Q: The target is a PaaI family thioesterase from Pseudomonadota.

Target sequence: MSEIPQNWRELIRAGMGKTPFTASLGAEVLTGGDDVARLRLPWSEKLIGDPATGIVHGGVITAMLDHCCGMAVGISLRKPAPYATLDLRIDYMKPAEPRREIFFEARCVKIGHEIAFTRGCAFQTTADDPIALCTGAFMFTGRGSLAALIPADGPV

Starting binder: MSERNKRALRKLLRFLKENPGARFRDYARFYRDMSEDLRDLLFHLRYFTVEELIKTIESFLREN

Predicted complex (target, then binder):
């Protein structure tokens, strides 16, 4: 019998939607297939990188692709495990149109012993016309590590 | 779910209900008695509010 609930992948989607930086951007986790991570970023003025044009800050696109790819890894594993971004390569195809939401999709394409590999994209209308494409590598950092999860037990 | 995990979850649940202002650093110590799979799952949920975590743990215990 499993040591964790059957819906643990849904819980990971929900938990990753609450990370403070991603949540501060206004990101929303979309429901989707079991092996695809989907995020929606509603437009807001705080995302603007260039006030003269209204163009979204490129770092926002980077952060959202990193998070979406990381979510794809988490929901694709056979069991929960901690991991961290090792590498993220992004090809920016065109600027996002201002005042429009952005969608992100990512999929884990391979899970090795030490590294998981992802593909993802950002788009506004259809994934066939992306504003950015990415590939990612995520390194597993050690399952069940108590030291990584638990602060020191000091009296206070 | 094993009895080890159920016991650890009940202790955590009791603590969270008694301490609605608890932060992850206040309750992560309860993870020591859990299996690796449960520890890793709950770590992914560390940004849940105490209220959300209570509901989630109650659901675990009802289903298992």
């Amino acid at each position: 019998m499993s040591e964790i609930p059957q819906n643990w992948r849904e819980l990971i989607r929900a938990g990753m939607g609450k990370t403070p930086f991603t949540a501060s951007l206004g990101a929303e986790v979309l429901t989707g297939g079991d092996d695809v991570a989907r995020l929606r970023l509603p437009w807001s003025e705080k995302l603007i990188g260039d006030p003269a044009t209204g163009i979204v800050h490129g770092g926002v696109i980077t952060a959202m692709l990193d998070h979406c790819c990381g979510m794809a890894v988490g929901i694709s594993l056979r069991k929960p495990a901690p991991y961290a971004t090792l590498d993220l390569r992004i090809d920016y195809m065109k600027p996002a149109e201002p005042r429009r939401e952005i969608f992100f999709e990512a999929r884990c394409v391979k899970i090795g012993h030490e590294i998981a590999f992802t593909r993802g994209c950002a788009f506004q209308t259809t994934a066939d016309d992306p504003i950015a494409l990415c590939t990612g590598a995520f390194m597993f950092t050690g399952r069940g590590s108590l030291a990584a999860l638990i602060p020191a037990d000091g009296p206070v | 779910m094993s009895e080890r995990n159920k016991r650890a979850l009940r202790k955590l649940l009791r603590f969270l209900k008694e301490n609605p202002g608890a932060r992850f650093r206040d309750y992560a110590r309860f993870y020591r008695d859990m299996s690796e799979d449960l520890r890793d799952l709950l770590f992914h949920l560390r940004y849940f509010t105490v209220e959300e975590l209570i509901k989630t743990i109650e659901s675990f215990l009802r289903e298992n």

A: All structures and binding effects here are computed, and none has been tested experimentally.

Q: The first step is L41R. The binder's L41, in helix 3, packs against target I4, P5, W8, L11, I12 and P80. What does this replacement do to predicted affinity?

A: It lowers it sharply, and R41 cannot be placed with confidence. This nonpolar pocket probably cannot accommodate a buried charge. The starting binder remains the working design.

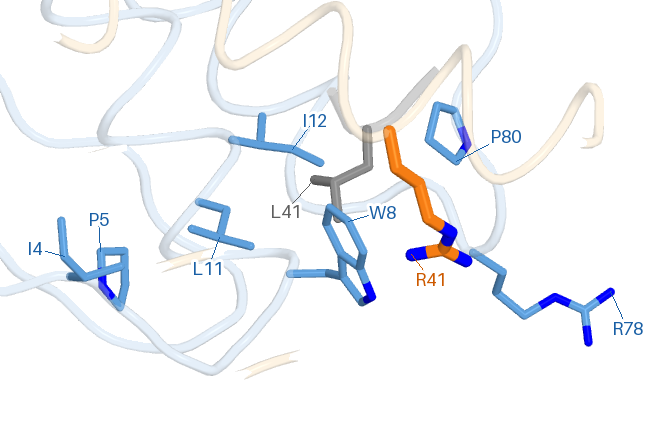
L41R beside target I4, W8, L11 and P80, with the old side chain gray, the new one orange and target residues blue. The close-ups each come from a single predicted structure, whose polar contacts are dashed; the description keeps to bonds found in a majority of the models.

Q: The binder's loop residue Y47 lies against target K18, T19 and P20. Does Y47R leave the target bound more firmly in the model?

A: No, far less firmly, so Y47 stays. Arginine reaches K18 and P20 but loses T19. It probably covers this surface less well than a flat ring, and it brings positive charge near a lysine.

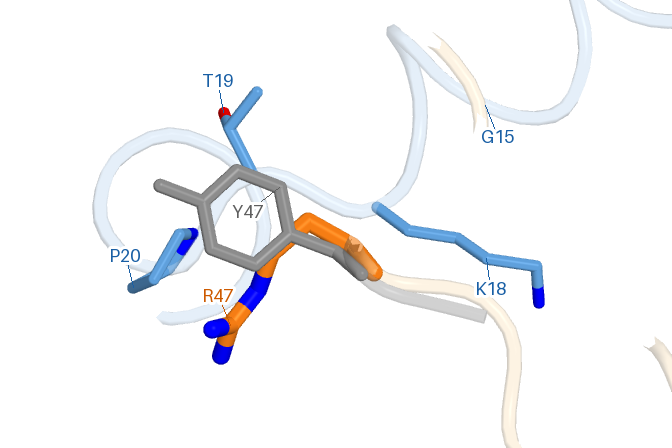
Y47R with target K18, T19 and P20.

Q: What does F43L+Y47L do to the predicted strength of the complex? The binder's F43, in helix 3, touches target L149, and Y47 touches target K18, T19 and P20.

A: It weakens it, and the pair is dropped. L43 reaches target L146, L149 and I150, while L47 retains only K18. Lost coverage at 47 is a plausible cause, though the two effects are not separated.

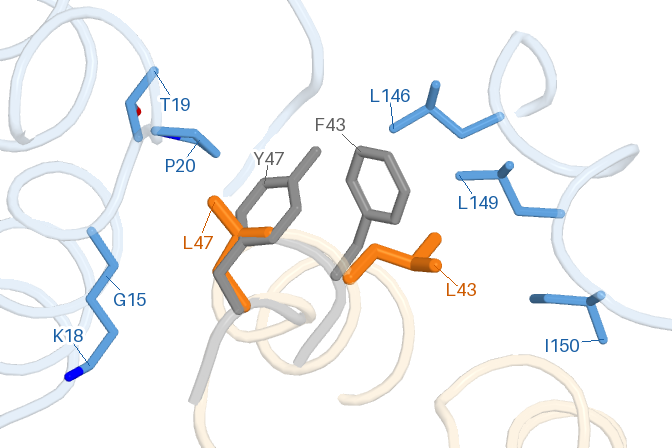
F43L+Y47L with target K18, T19, P20, L146, L149 and I150.

Q: Consider R25E+L45H. The binder's R25, in helix 2, has no lasting target contact, and L45, in helix 3, rests on target L11. Does this raise, lower or preserve predicted binding?

A: It lowers it, so neither is kept. E25 also stays off the target, while H45 touches L11 and hydrogen-bonds to its backbone. A polar ring may suit that greasy spot poorly, but the charge reversal at 25 could also matter.

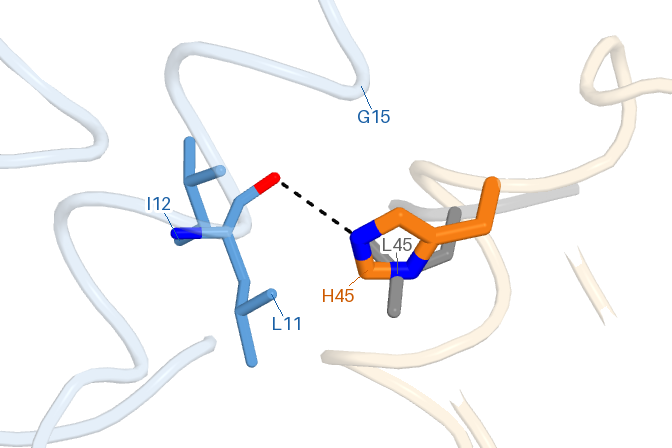
L45H with target L11, I12 and G15.

Q: The binder's A28, in helix 2, grazes target I150, and H44, in helix 3, packs against target I12. How does A28V+H44Y affect the computed favorability of binding?

A: It goes up, and this becomes the working design. Y44 keeps I12, adds target M16, and hydrogen-bonds to target Y83 and the backbone of A81. V28 brushes target L149, I150 and P151. Fuller packing may explain the gain, but neither replacement can be credited alone.

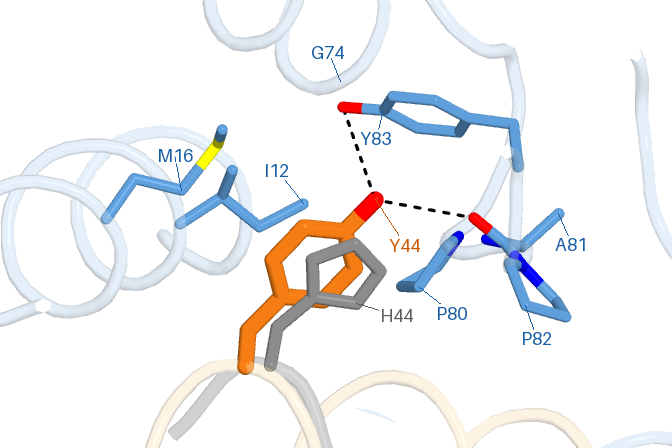
H44Y with target I12, M16, A81 and Y83.

Q: What is the predicted effect of M1I+Y31K? The binder's M1 touches target E3 and shares a backbone hydrogen bond with target S2. Its Y31, in helix 2, leans on target I150.

A: Neutral. I1 keeps the backbone bond but loses E3, and K31 makes no lasting contact, which suggests the lost contacts are dispensable. The working design stands.

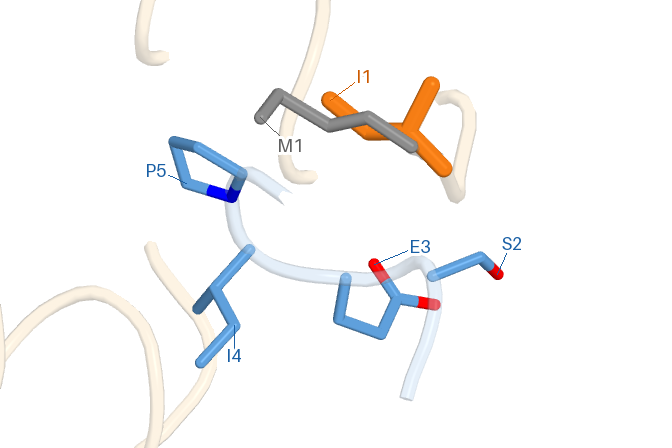
M1I with target S2, E3, I4 and P5.

Q: In binder helix 3, D37 forms salt bridges with target K79 and R143, and F43 now touches target L146 and L149. Tell me what D37L+F43M does to predicted affinity.

A: It leaves it about unchanged, and the pair is not adopted. L37 packs against target I4, K79 and P80, perhaps offsetting the lost bridges. M43 retains both leucine contacts.

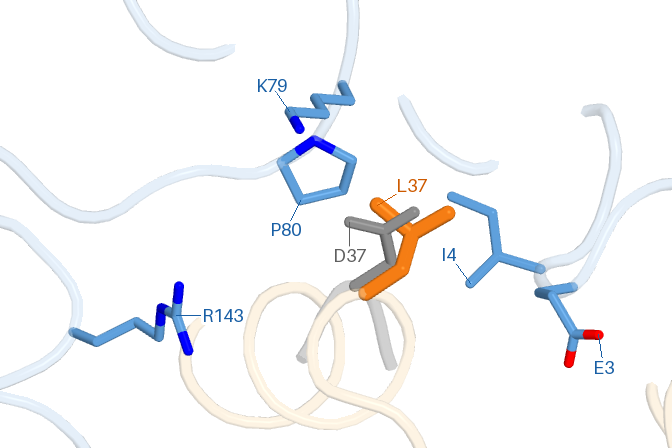
D37L with target I4, K79, P80 and R143.

Q: The binder's R32, in helix 2, lies against target I150, A152 and D153 and hydrogen-bonds to the backbone of P151, D153 and G154. Its loop residue F48 covers target A14, G15 and K18. Is the target predicted to be held more firmly with R32Y+F48E?

A: No, much less firmly, and both are discarded. Y32 retains only I150. E48 forms a salt bridge with K18 but leaves A14 and G15. Either the lost hydrogen bonds or the lost aromatic cover could be responsible.

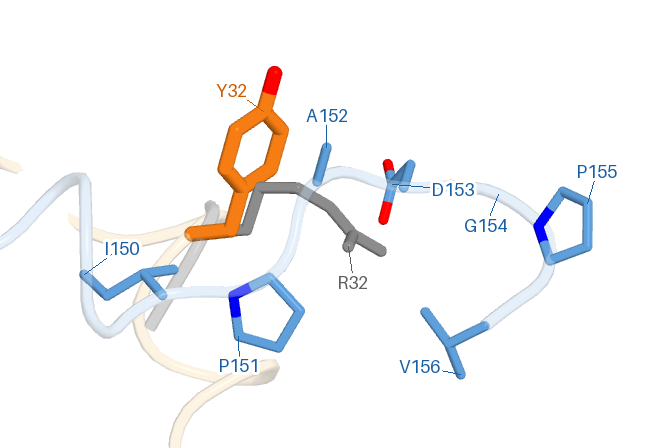
R32Y with target I150 through V156.

Q: The binder's L41 sits among target I4, P5, W8, L11 and P80. What does L41A do to the modeled strength of the complex?

A: It weakens it greatly, so L41 stays. Alanine reaches only P80 and probably leaves a cavity. Together with the arginine result, this suggests the pocket needs both bulk and nonpolar character.

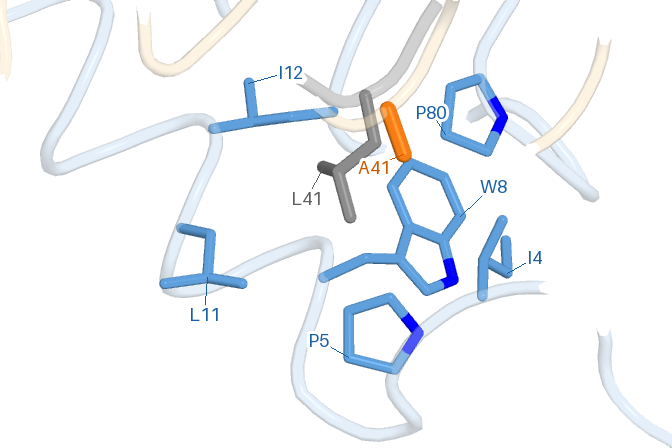
L41A with target I4, P5, W8, L11 and P80.

Q: Consider V28G+Y44L. The binder's V28 brushes target L149, I150 and P151, while Y44 packs against target I12 and M16 and bonds to A81 and Y83. Is predicted binding raised, lowered or preserved?

A: Lowered substantially, and the pair is rejected. G28 only grazes I150. L44 touches target I12 and P80, losing M16 and both hydrogen bonds. Glycine may also destabilize helix 2, so the loss cannot be assigned to 44 alone.

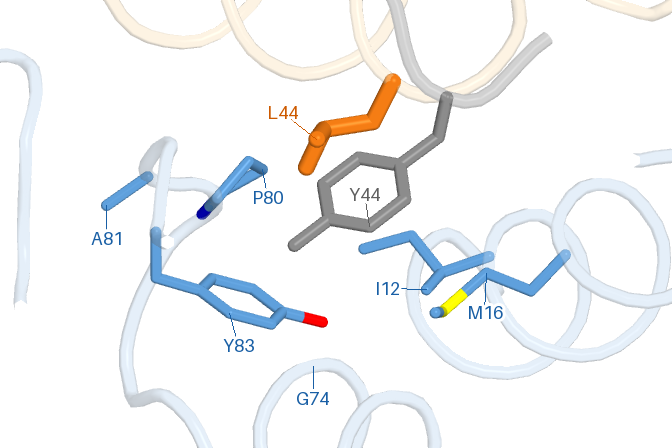
Y44L with target I12, M16, P80, A81 and Y83.

Q: The binder's E36, in helix 3, rests against target R143. How does E36F affect the computed favorability of binding?

A: It is essentially unaffected, and E36 stays. The ring hardly touches R143, suggesting that this contact contributes little.

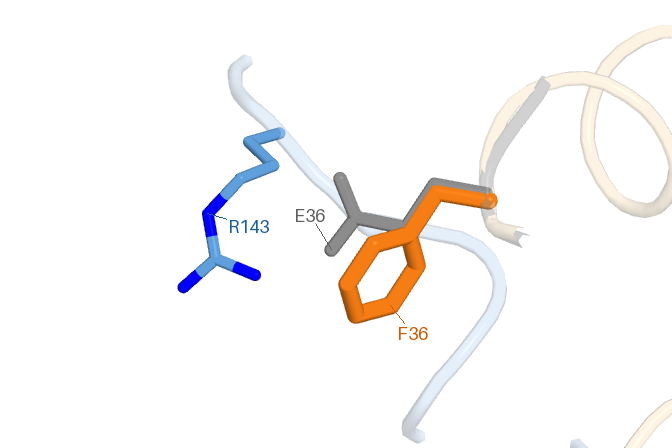
E36F with target R143.

Q: And the predicted effect of E36D, at that same contact with target R143?

A: Neutral. D36 still touches R143 and adds a hydrogen bond through its own backbone. The position appears permissive, and the working design is unchanged.

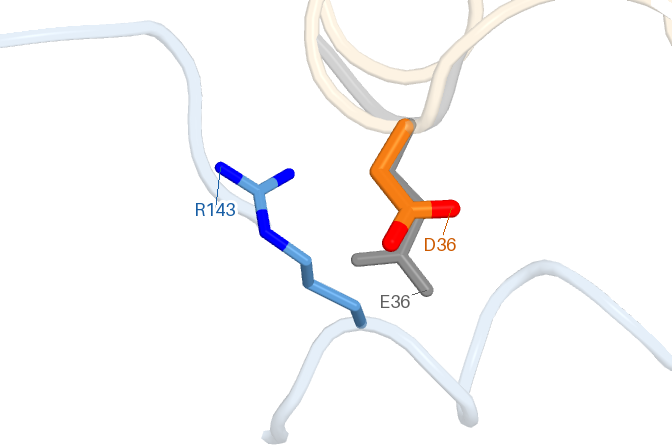
E36D with target R143.

Q: The binder's loop residue S35 skims target E3, and E63, in helix 4, skims target P5. What does S35R+E63V do to predicted affinity?

A: It leaves it much the same, so neither is kept. R35 forms a salt bridge with E3, and V63 has no persistent contact. An exposed bridge may gain little because water competes for both charges.

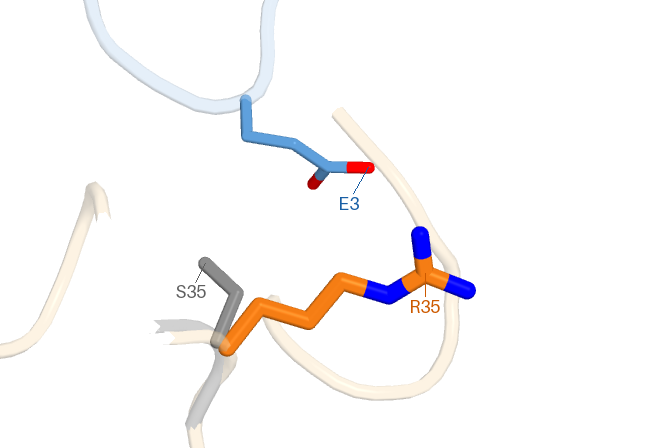
S35R with target E3.

Q: The binder's F48 covers target A14, G15 and K18. Does F48A give a firmer hold in the model?

A: No, a far looser one, so F48 stays. Alanine scarcely reaches K18. The small target residues A14 and G15 probably leave a shallow surface that takes a broad side chain to cover, which also fits the loss in the pair containing F48E.

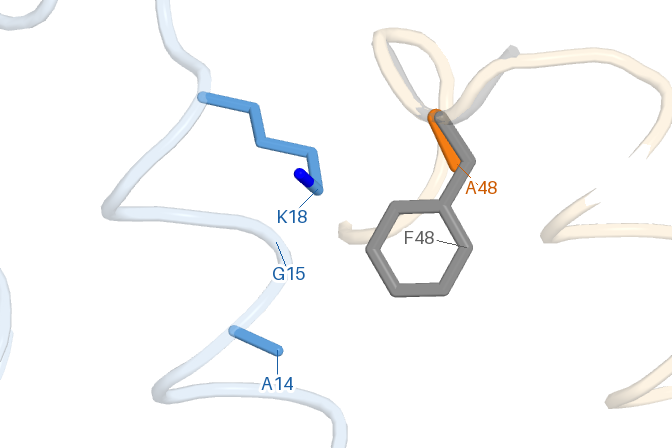
F48A with target A14, G15 and K18.

Q: The binder's F60, in helix 4, packs against target P5 and L11. What does F60M do to the predicted strength of the complex?

A: It strengthens it, and F60M joins the working design. M60 touches only P5, while binder Y31 gains target L146 and binder D40 gains packing against target R143. The flexible side chain may let the helices settle better, but the contacts do not clearly explain the gain.

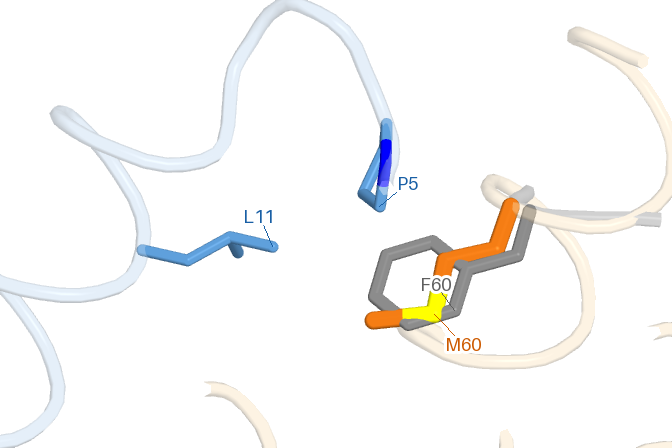
F60M with target P5 and L11.

Q: Consider D40N. The binder's D40, in helix 3, touches target P80 and forms a salt bridge with target R143. Does this raise, lower or preserve predicted binding?

A: It preserves it, and D40 stays. N40 packs against target P80 and A81 and hydrogen-bonds to the P80 backbone. That may compensate for the salt bridges to R143 lost from both binder positions 40 and 37.

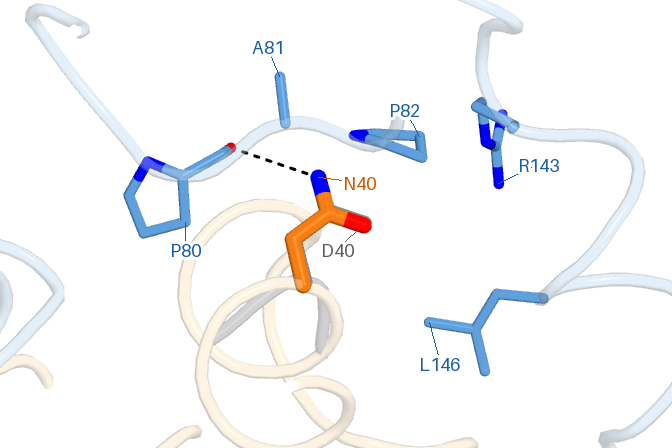
D40N with target P80, A81 and R143.

Q: The binder's F30, in helix 2, touches target V156. Its Y44 packs against target I12 and M16 and bonds to A81 and Y83. How does F30L+Y44F affect the computed favorability of binding?

A: It barely moves, and the pair is not adopted. L30 keeps V156. F44 packs against all four of the tyrosine's partners without hydrogen bonds, so the hydroxyl seems dispensable.

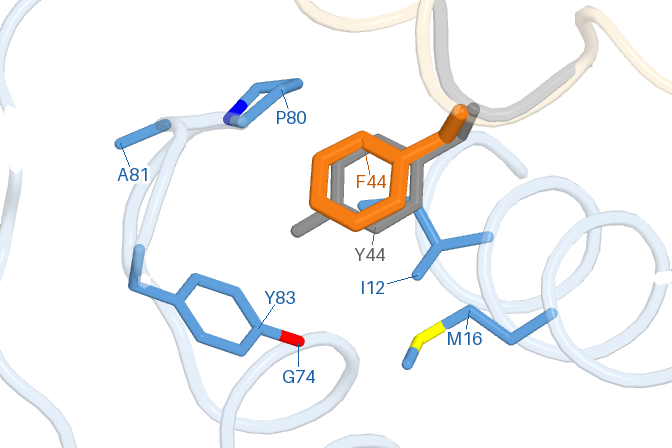
Y44F with target I12, M16, A81 and Y83.

Q: What is the predicted effect of R32F+L45A? The binder's R32 packs and hydrogen-bonds along target I150 through G154, and L45 rests on target L11.

A: Negative. F32 touches target I150 and P155 but makes no hydrogen bonds, and A45 hardly reaches L11. Either loss could be responsible, and the working design keeps both original residues.

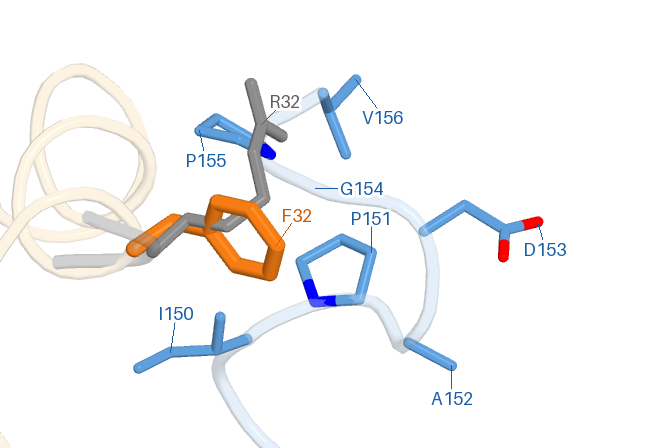
R32F with target I150 through V156.

Q: The binder's Y44 contacts target I12, M16, A81 and Y83. Tell me what Y44K does to predicted affinity.

A: It leaves it about unchanged, and Y44 stays. K44 keeps only I12, and the contacts do not explain why that suffices. This cautions against attributing the earlier paired gain and loss to position 44 alone.

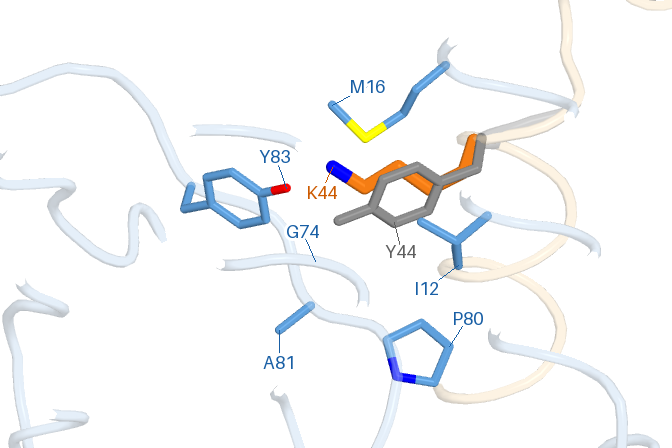
Y44K with target I12, M16, A81 and Y83.

Q: Which design is best overall?

A: The one carrying A28V+H44Y+F60M, which is predicted to bind far better than the starting binder.

Final binder: MSERNKRALRKLLRFLKENPGARFRDYVRFYRDMSEDLRDLLFYLRYFTVEELIKTIESMLREN

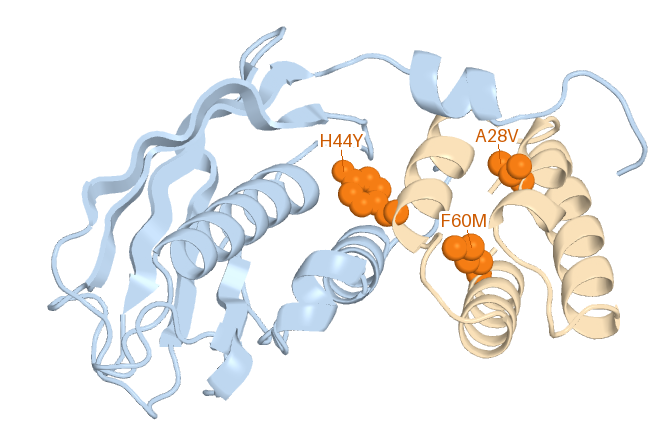
The whole final complex, with the target pale blue, the binder pale orange and side chains that differ from the start as orange spheres.

Q: What does this target want from a binder?

A: The predictions favor three anchors on the binder. Position 41 wants a bulky nonpolar residue such as leucine for the pocket of target I4, P5, W8, L11 and P80. Position 48 wants a broad ring over target A14 and G15, and position 47 a ring along target K18, T19 and P20. Shrinking these side chains or making them charged is best avoided.

The predictions also favor methionine over phenylalanine at binder position 60, and V28 together with Y44, although 44 tolerates phenylalanine or lysine. Paired replacements give weaker support for keeping R32 against the backbone of the target's tail, keeping L45 against target L11, and avoiding G28 with L44. Binder positions 35, 36, 37 and 40 appear tolerant, and adding or removing salt bridges there makes little predicted difference.